Designing a nanobody against epoxyqueuosine reductase

Target, epoxyqueuosine reductase: MNLENQIKEFATVNGFQLFGVAGISDLEEVEFPEGRGLEKPSEFMKRAGIEDAKSIIILGMVIWDEGMNMAINAVGGDFSGGGSEYYNLYYEAIETRGWRVGDLIFRELGFKTVPSPTIHLKVAAHLAGLGFIGHNTQVITPEYGPRVRWIALFTTAPLEKGTPFTRDLCAEQPLCKDGSLCVKKCPYRAIIPGPSQGVEPGKKVIYDKCVVAHEFDPVADEKWQKYIRQITERGFMECTICNLSCPYGNIVDEKIAPAKRGQ

Starting nanobody: EVQLVESGGGLVQPGGSLRLSCAASGGIFSTSIMGWFRQAPGKEREFVAAIFVLFDETAYADSVKGRFTISADNSKNTAYLQMNSLKPEDTAVYYCAKGPFTPFADWGQGTLVTVSS

Here is the predicted structure of the unmutated complex.
């Protein structure tokens, strides 16, 4: 089994459905949004002590809204007590699984590997050929649509980089011909129509209107409670409409579809 | 396992109408994308219409817009294609498909529609 396939196997057994390789210099050349806590690859490599990294591995974890809905509803508590708690569950899972993959690459293959949540993950996924940055600012994958979250691994493993994803999935979509559904269905009118690739997130999503992009505590302040979306009889979370309305990868596993009441 | 069963095809004169049905079993219908495609003899399969059931959002190929209407009935897990003002060039085997879109994951066996004098 070649090096790439061995690493893909580590990723698969650790709960990642997507794997790609981005070029360090390709991502270094991308203009990053100022003030978002994003690091260029060179900045991360210096800070993390991995300046001899040769490759950026991009791993994609498919997010099942129904699974989280069932967990929130079963506990009966307010896990959406701010979007931040629900948000943290995704990142804790991705980071833990990413660290496990990195450990396996080091222990089994001998290559230094450091996970990074701080580079521009969406652009890295696009450069790796994994998807198109759609009008909703998510990476739209052919297999799973926008229901993927990403982590990068910087590694000294010499891997062949992918090529940027070339299809414009939003332009190809008949259901979005007369305006993207993510734009039309946003209850807050927070998404500016048109392409997102190469556009800063703040210039594509109106942060004052989008509850997910506006980092506030909707439970602690009554004026923000109208932005919390009830997803089940007993459960609340941040808005997911721009992911749900995307025609691509709308349901990966039919038995984990969104709860009917929590639309 | 998702199964799709088309019905309603047949022989019809130009200017006539037919309604195709696609009964879906397995999986969740209400959040799905249902599509209709057709394949004429010696031609490649082409897109006809799609419906995002949850949002009741529809799309049509230019060649059928205004003549065909796609719809869905959640209570019956069934998608429909109402075909009006039929032309000889509409003659094809019509296939139902269920999302995700591009490629659709599940396909029916097809139903033949023949439009001739």

The site includes a nonpolar patch formed by target P174, L175, L181, L244 and P247. Binder I33, F47, F52, F55 and A59 rest against it, while binder E57 forms salt bridges with target K184 and K185. CDR1 reaches a more polar target stretch, N250 to E254.

Numbering is sequential along each chain, not by antibody convention, and every residue numbered above 117 is the target's. All structures and outcomes here are computed predictions, untested by experiment.

Problem. Binder I33 in CDR1 contacts target L175 and P247. In CDR3, T102 grazes the target and F104 has no lasting contact. Rate I33→V/T102→Y/F104→L: helps, hurts, or neutral?

Solution. It is predicted to help, and all three edits carry forward. V33 keeps the same partners, Y102 lies against Y248 and hydrogen bonds to it and N250, and L104 brushes K255. This mutant cannot show which edit deserves credit.

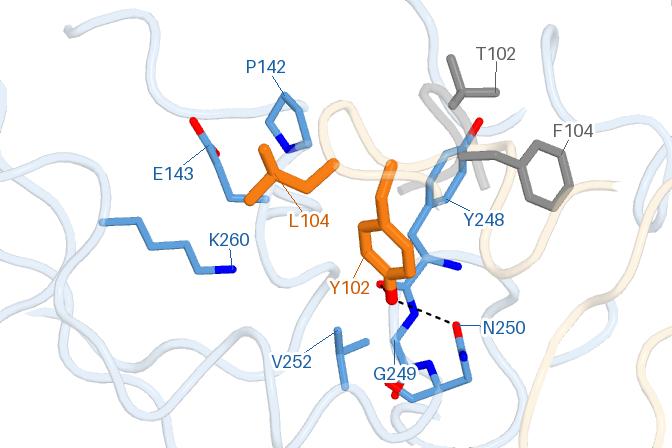
T102→Y/F104→L near target Y248 and N250, with old side chains gray, new ones orange and target residues blue. Here and below, any dashes link polar atoms that lie close in one sampled model; the description keeps to bonds found in a majority of the models.

Problem. Binder G27 grazes target E254, V33 sits on L175 and P247, and P103 meets P142. Is G27→H/V33→Y/P103→V harmful or helpful to the complex?

Solution. Very harmful, in the prediction, and no reliable pose emerges. Tyrosine may be too bulky for valine's place, though the other edits could contribute.

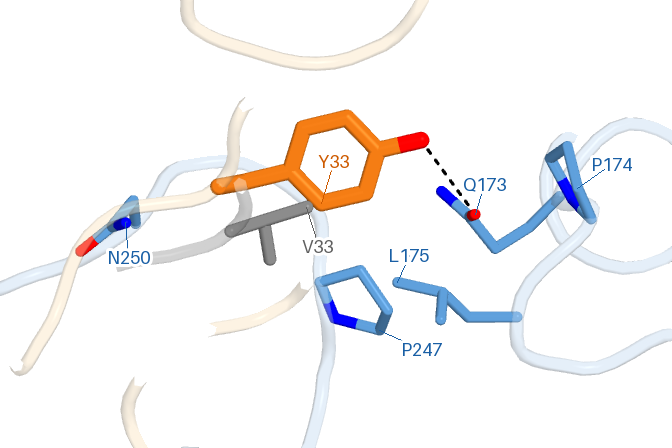
V33→Y near target L175 and P247.

Problem. Binder Y102 hydrogen bonds to target Y248 and N250. Does Y102→T make the nanobody less effective at binding?

Solution. No, it is predicted to be more effective, and threonine stays. T102 touches the target only lightly, but binder I28 gains a backbone hydrogen bond to E254, P103 meets E143 and L104 meets Y144. The smaller residue may let the loops settle better. The earlier gain therefore seems to come from V33, L104 or both.

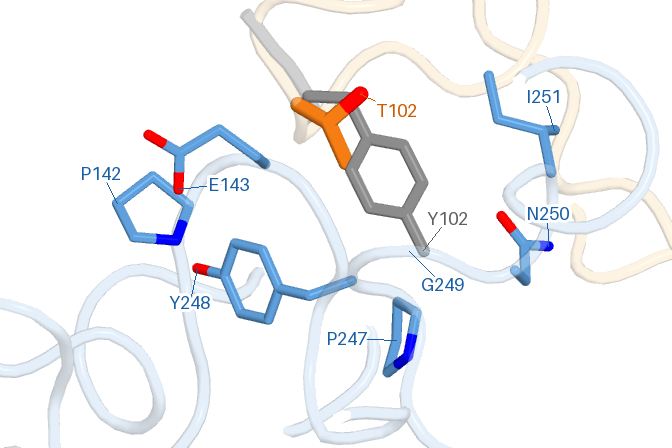
Y102→T near target Y248, G249 and N250.

Problem. Binder I28 bonds through its backbone to target E254, F52 in CDR2 covers S245 and P247, and P103 meets E143. Would I28→T/F52→K/P103→Y be a stronger or a weaker candidate?

Solution. Far weaker, the prediction suggests, with no dependable placement on the target. Burying lysine's charge on a nonpolar patch is one plausible cause.

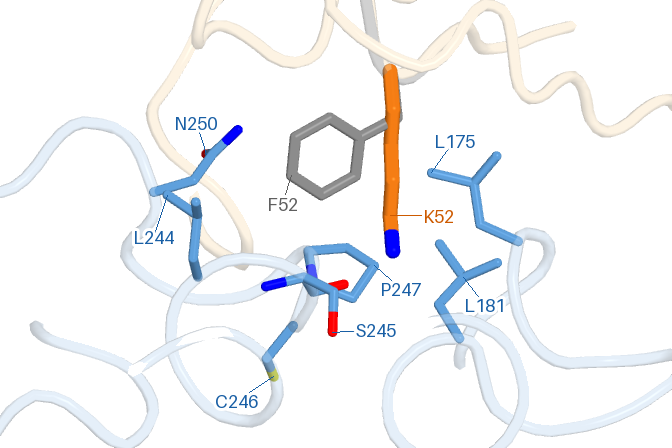
F52→K near target S245 and P247, with the mutant laid onto the earlier pose.

Problem. In CDR2, binder A50 contacts target L175 and T58 grazes it. L104 lies against Y144 and K255, with a backbone hydrogen bond to the latter. Rate A50→H/T58→V/L104→I: helps, hurts, or neutral?

Solution. It hurts predicted binding badly. H50 reaches P174 as well as L175, while I104 keeps only its packing against K255. The nanobody shifts, losing CDR1's backbone bonds to N250 and E254. Histidine may crowd a spot that suits alanine, but its effect is not isolated.

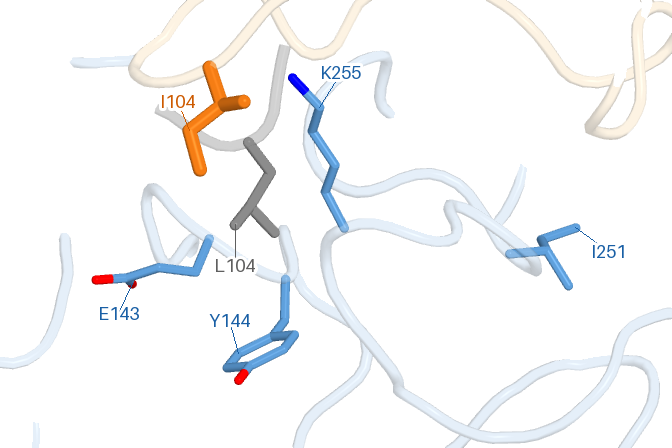
L104→I near target Y144 and K255.

Problem. Binder A105 in CDR3 just brushes target I251. Is A105→G harmful or helpful to the complex?

Solution. Very harmful, as modelled. G105 has no lasting contact, the pose moves, and binder I28 and T31 lose their backbone bonds to the target. So faint a contact hardly explains this; glycine may loosen the loop in this setting.

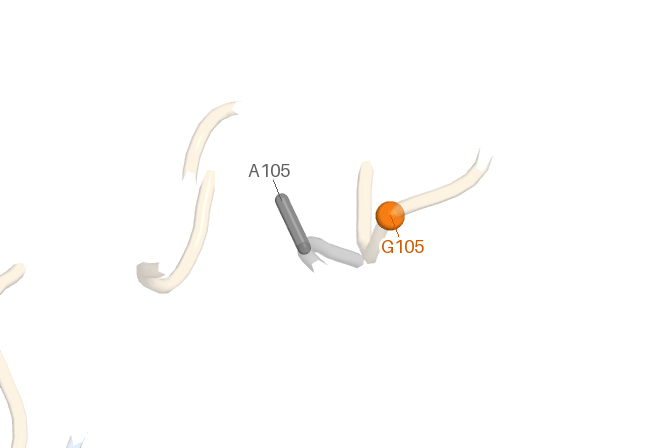
A105→G, with no target residue close enough to draw.

Problem. Binder G27 and S32 graze target E254 and N250 respectively, while F101 in CDR3 rests on Q173, P174 and Y248. Does G27→P/S32→T/F101→I make the nanobody less effective?

Solution. Yes, it is expected to bind less well. P27 still grazes E254, but T32 and I101 make no stable contact. Although binder P100 picks up Q173 and Y248, it may not make up for the broad aromatic ring. The CDR1 edits could also matter.

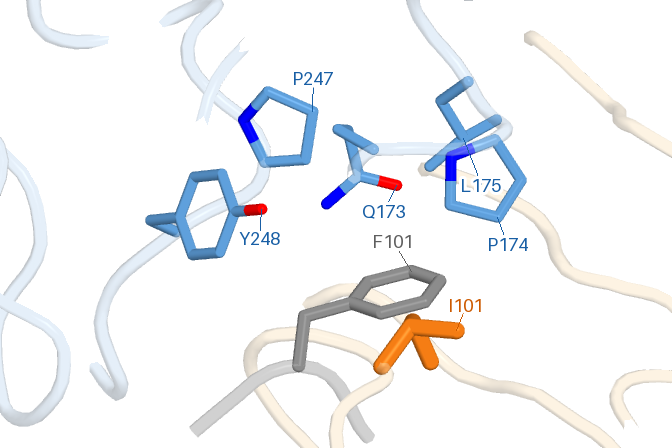
F101→I near target Q173, P174 and Y248.

Problem. Binder F52 covers target S245 and P247. Would F52→Q be a stronger or a weaker candidate?

Solution. Weaker, by prediction. Q52 touches L181 and hydrogen bonds to the L244 backbone, but gives up the ring's contacts, and binder F101 loses Q173 and Y248. A new hydrogen bond seems a poor trade for nonpolar packing here.

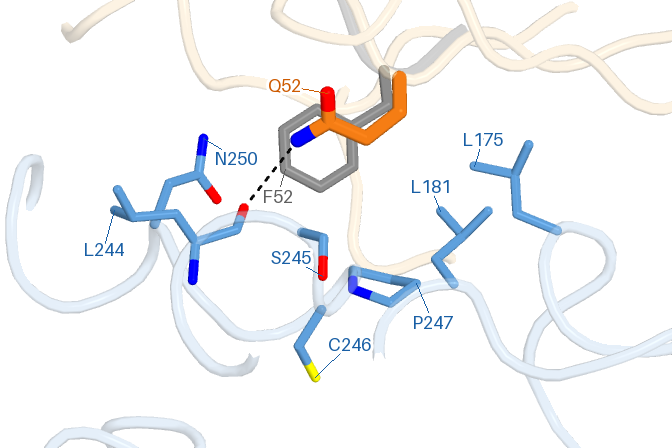
F52→Q near target L181, L244 and P247.

Problem. Binder I28 bonds to target E254, V33 contacts L175, P247 and N250, and E57 in CDR2 pairs with K184 and K185. Rate I28→H/V33→K/E57→Q: helps, hurts, or neutral?

Solution. It is predicted to hurt severely, leaving the pose uncertain. Lysine brings charge to a largely nonpolar spot and glutamine cannot form salt bridges, so either could be responsible.

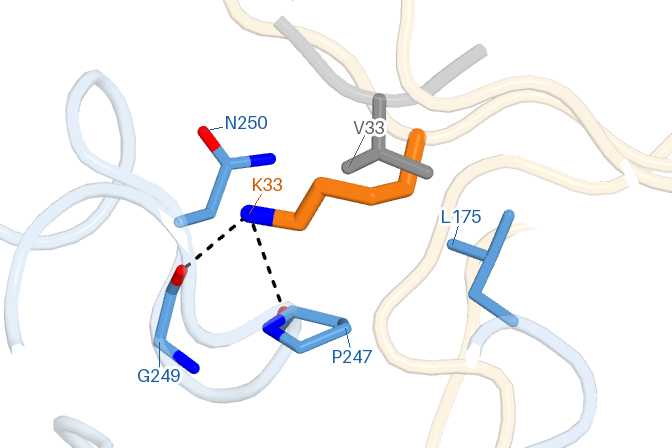
V33→K near target L175, P247 and N250.

Problem. In CDR3, binder G99 lightly touches target N250 and I251, and A105 brushes I251. Is G99→H/A105→G harmful or helpful to the complex?

Solution. Helpful, as computed, and this becomes the best design so far. H99 sits against N250 and I251, G105 has no lasting contact, and binder I28 and T31 gain contacts with D253. Since A105→G alone is harmful, H99 makes the difference, perhaps by filling a gap and steadying the loop. Whether it needs G105 is untested.

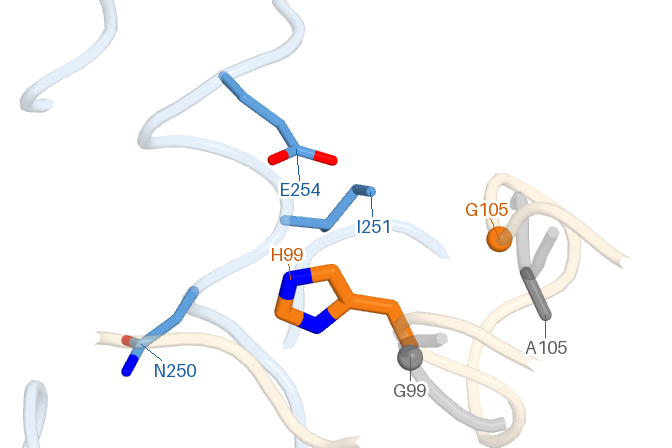
G99→H/A105→G with target N250, I251 and E254.

Problem. Binder A59 in CDR2 contacts target P174 and L175. L104 lies against E143 and Y144 and bonds through its backbone to K255. Does A59→W/L104→F make the nanobody less effective?

Solution. Yes, far less effective in the prediction. W59 contacts L175 and L181 and bonds to the L175 backbone, while F104 meets E143, I251 and K255. However, binder V33 leaves P247, and CDR1 loses bonds to D253 and E254. The added bulk may disturb the fit elsewhere.

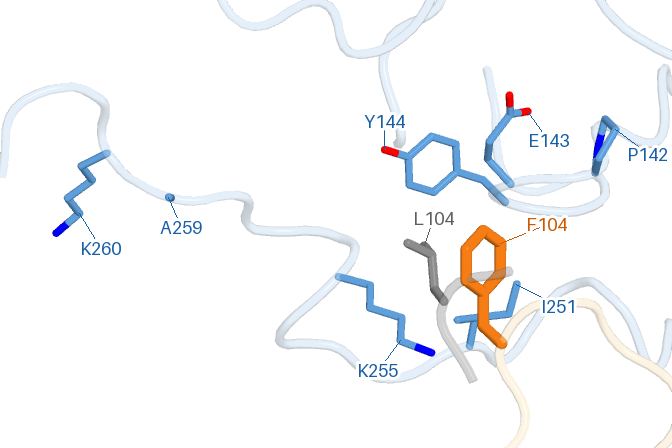
L104→F near target E143, I251 and K255.

Problem. Binder T31 hydrogen bonds to target N250 and D253, F52 covers L181 and S245 to P247, and L104 meets E143, Y144 and K255. Would T31→I/F52→P/L104→K be a stronger or a weaker candidate?

Solution. Weaker, the modelling suggests. K104 forms a salt bridge with E143, but I31 loses its hold and P52 packs only against L175. The new charge pair probably cannot repay the lost hydrogen bonds and aromatic surface.

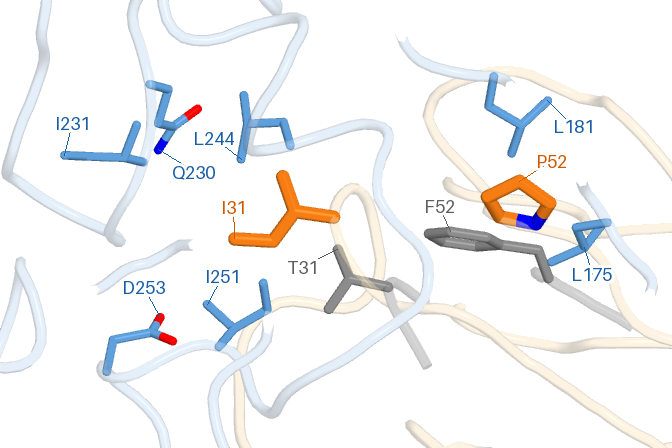
T31→I/F52→P with target L175, L181 and D253.

Problem. Binder T58 grazes target L175, F101 rests on Q173, P174 and Y248, and T102 touches I251 and bonds to the backbones of P142 and E143. Rate T58→I/F101→D/T102→E: helps, hurts, or neutral?

Solution. It hurts predicted binding greatly. I58 still grazes L175. D101 hydrogen bonds to Q173 but loses P174, and E102 bonds to the G249 backbone in place of threonine's partners. Two neighbouring negative charges may be costly to bury without salt bridges.

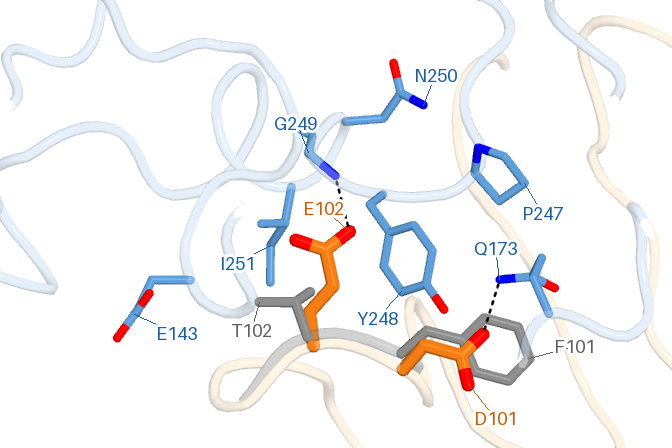
F101→D/T102→E near target Q173, Y248 and G249.

Problem. Binder L104 lies against target E143 and Y144, with a backbone bond to K255. Is L104→V harmful or helpful to the complex?

Solution. Harmful, by prediction. V104 keeps the backbone bond but packs against I251 and K255 instead, and binder T102 loses its bonds to P142 and E143. Leucine's longer reach probably holds this part of CDR3 in place.

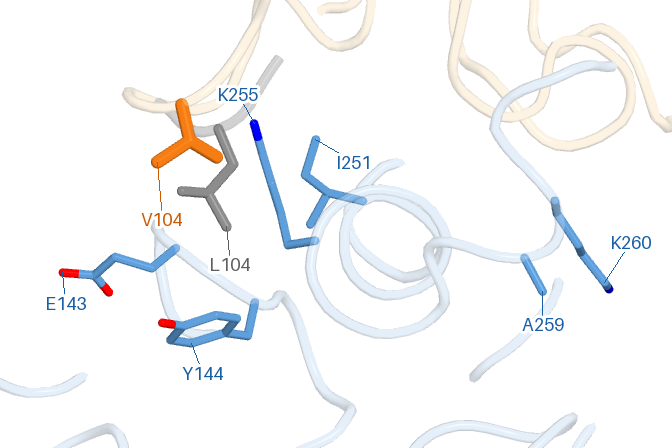
L104→V near target E143, Y144 and K255.

The best design overall carries I33→V/G99→H/F104→L/A105→G and is predicted to be far better than the start, with a confidently modelled interface.

Final nanobody: EVQLVESGGGLVQPGGSLRLSCAASGGIFSTSVMGWFRQAPGKEREFVAAIFVLFDETAYADSVKGRFTISADNSKNTAYLQMNSLKPEDTAVYYCAKHPFTPLGDWGQGTLVTVSS

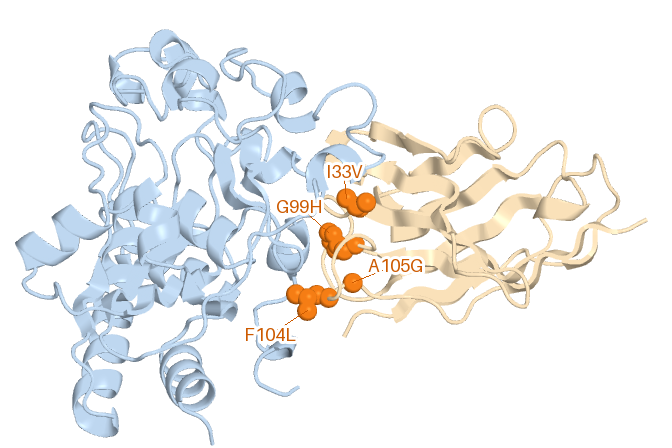
The final complex, with the target pale blue, the binder pale orange and side chains that differ from the start as orange spheres.

The predictions favor a close, nonpolar fit over the target patch around P174, L175 and P247: aromatic rings at binder 47, 52, 55 and 101, and small side chains at 33, 50 and 59. Around the patch, they favor binder E57 opposite target K185, T31 bonding to N250 and D253, H99 against N250 and I251, and T102 and L104 beside P142 to Y144. The evidence is most direct for F52, H99, T102 and L104; the rest comes from contacts or combined edits.

The predictions argue against glutamine at binder 52, tyrosine at 102, valine at 104 and glycine at 105 without H99. Less certainly, they disfavor bulk at 33, 50 and 59, and charge at 33, 52, 101 and 102. They also caution against gaining a local contact at the cost of CDR1's hydrogen bonds to target N250, D253 and E254.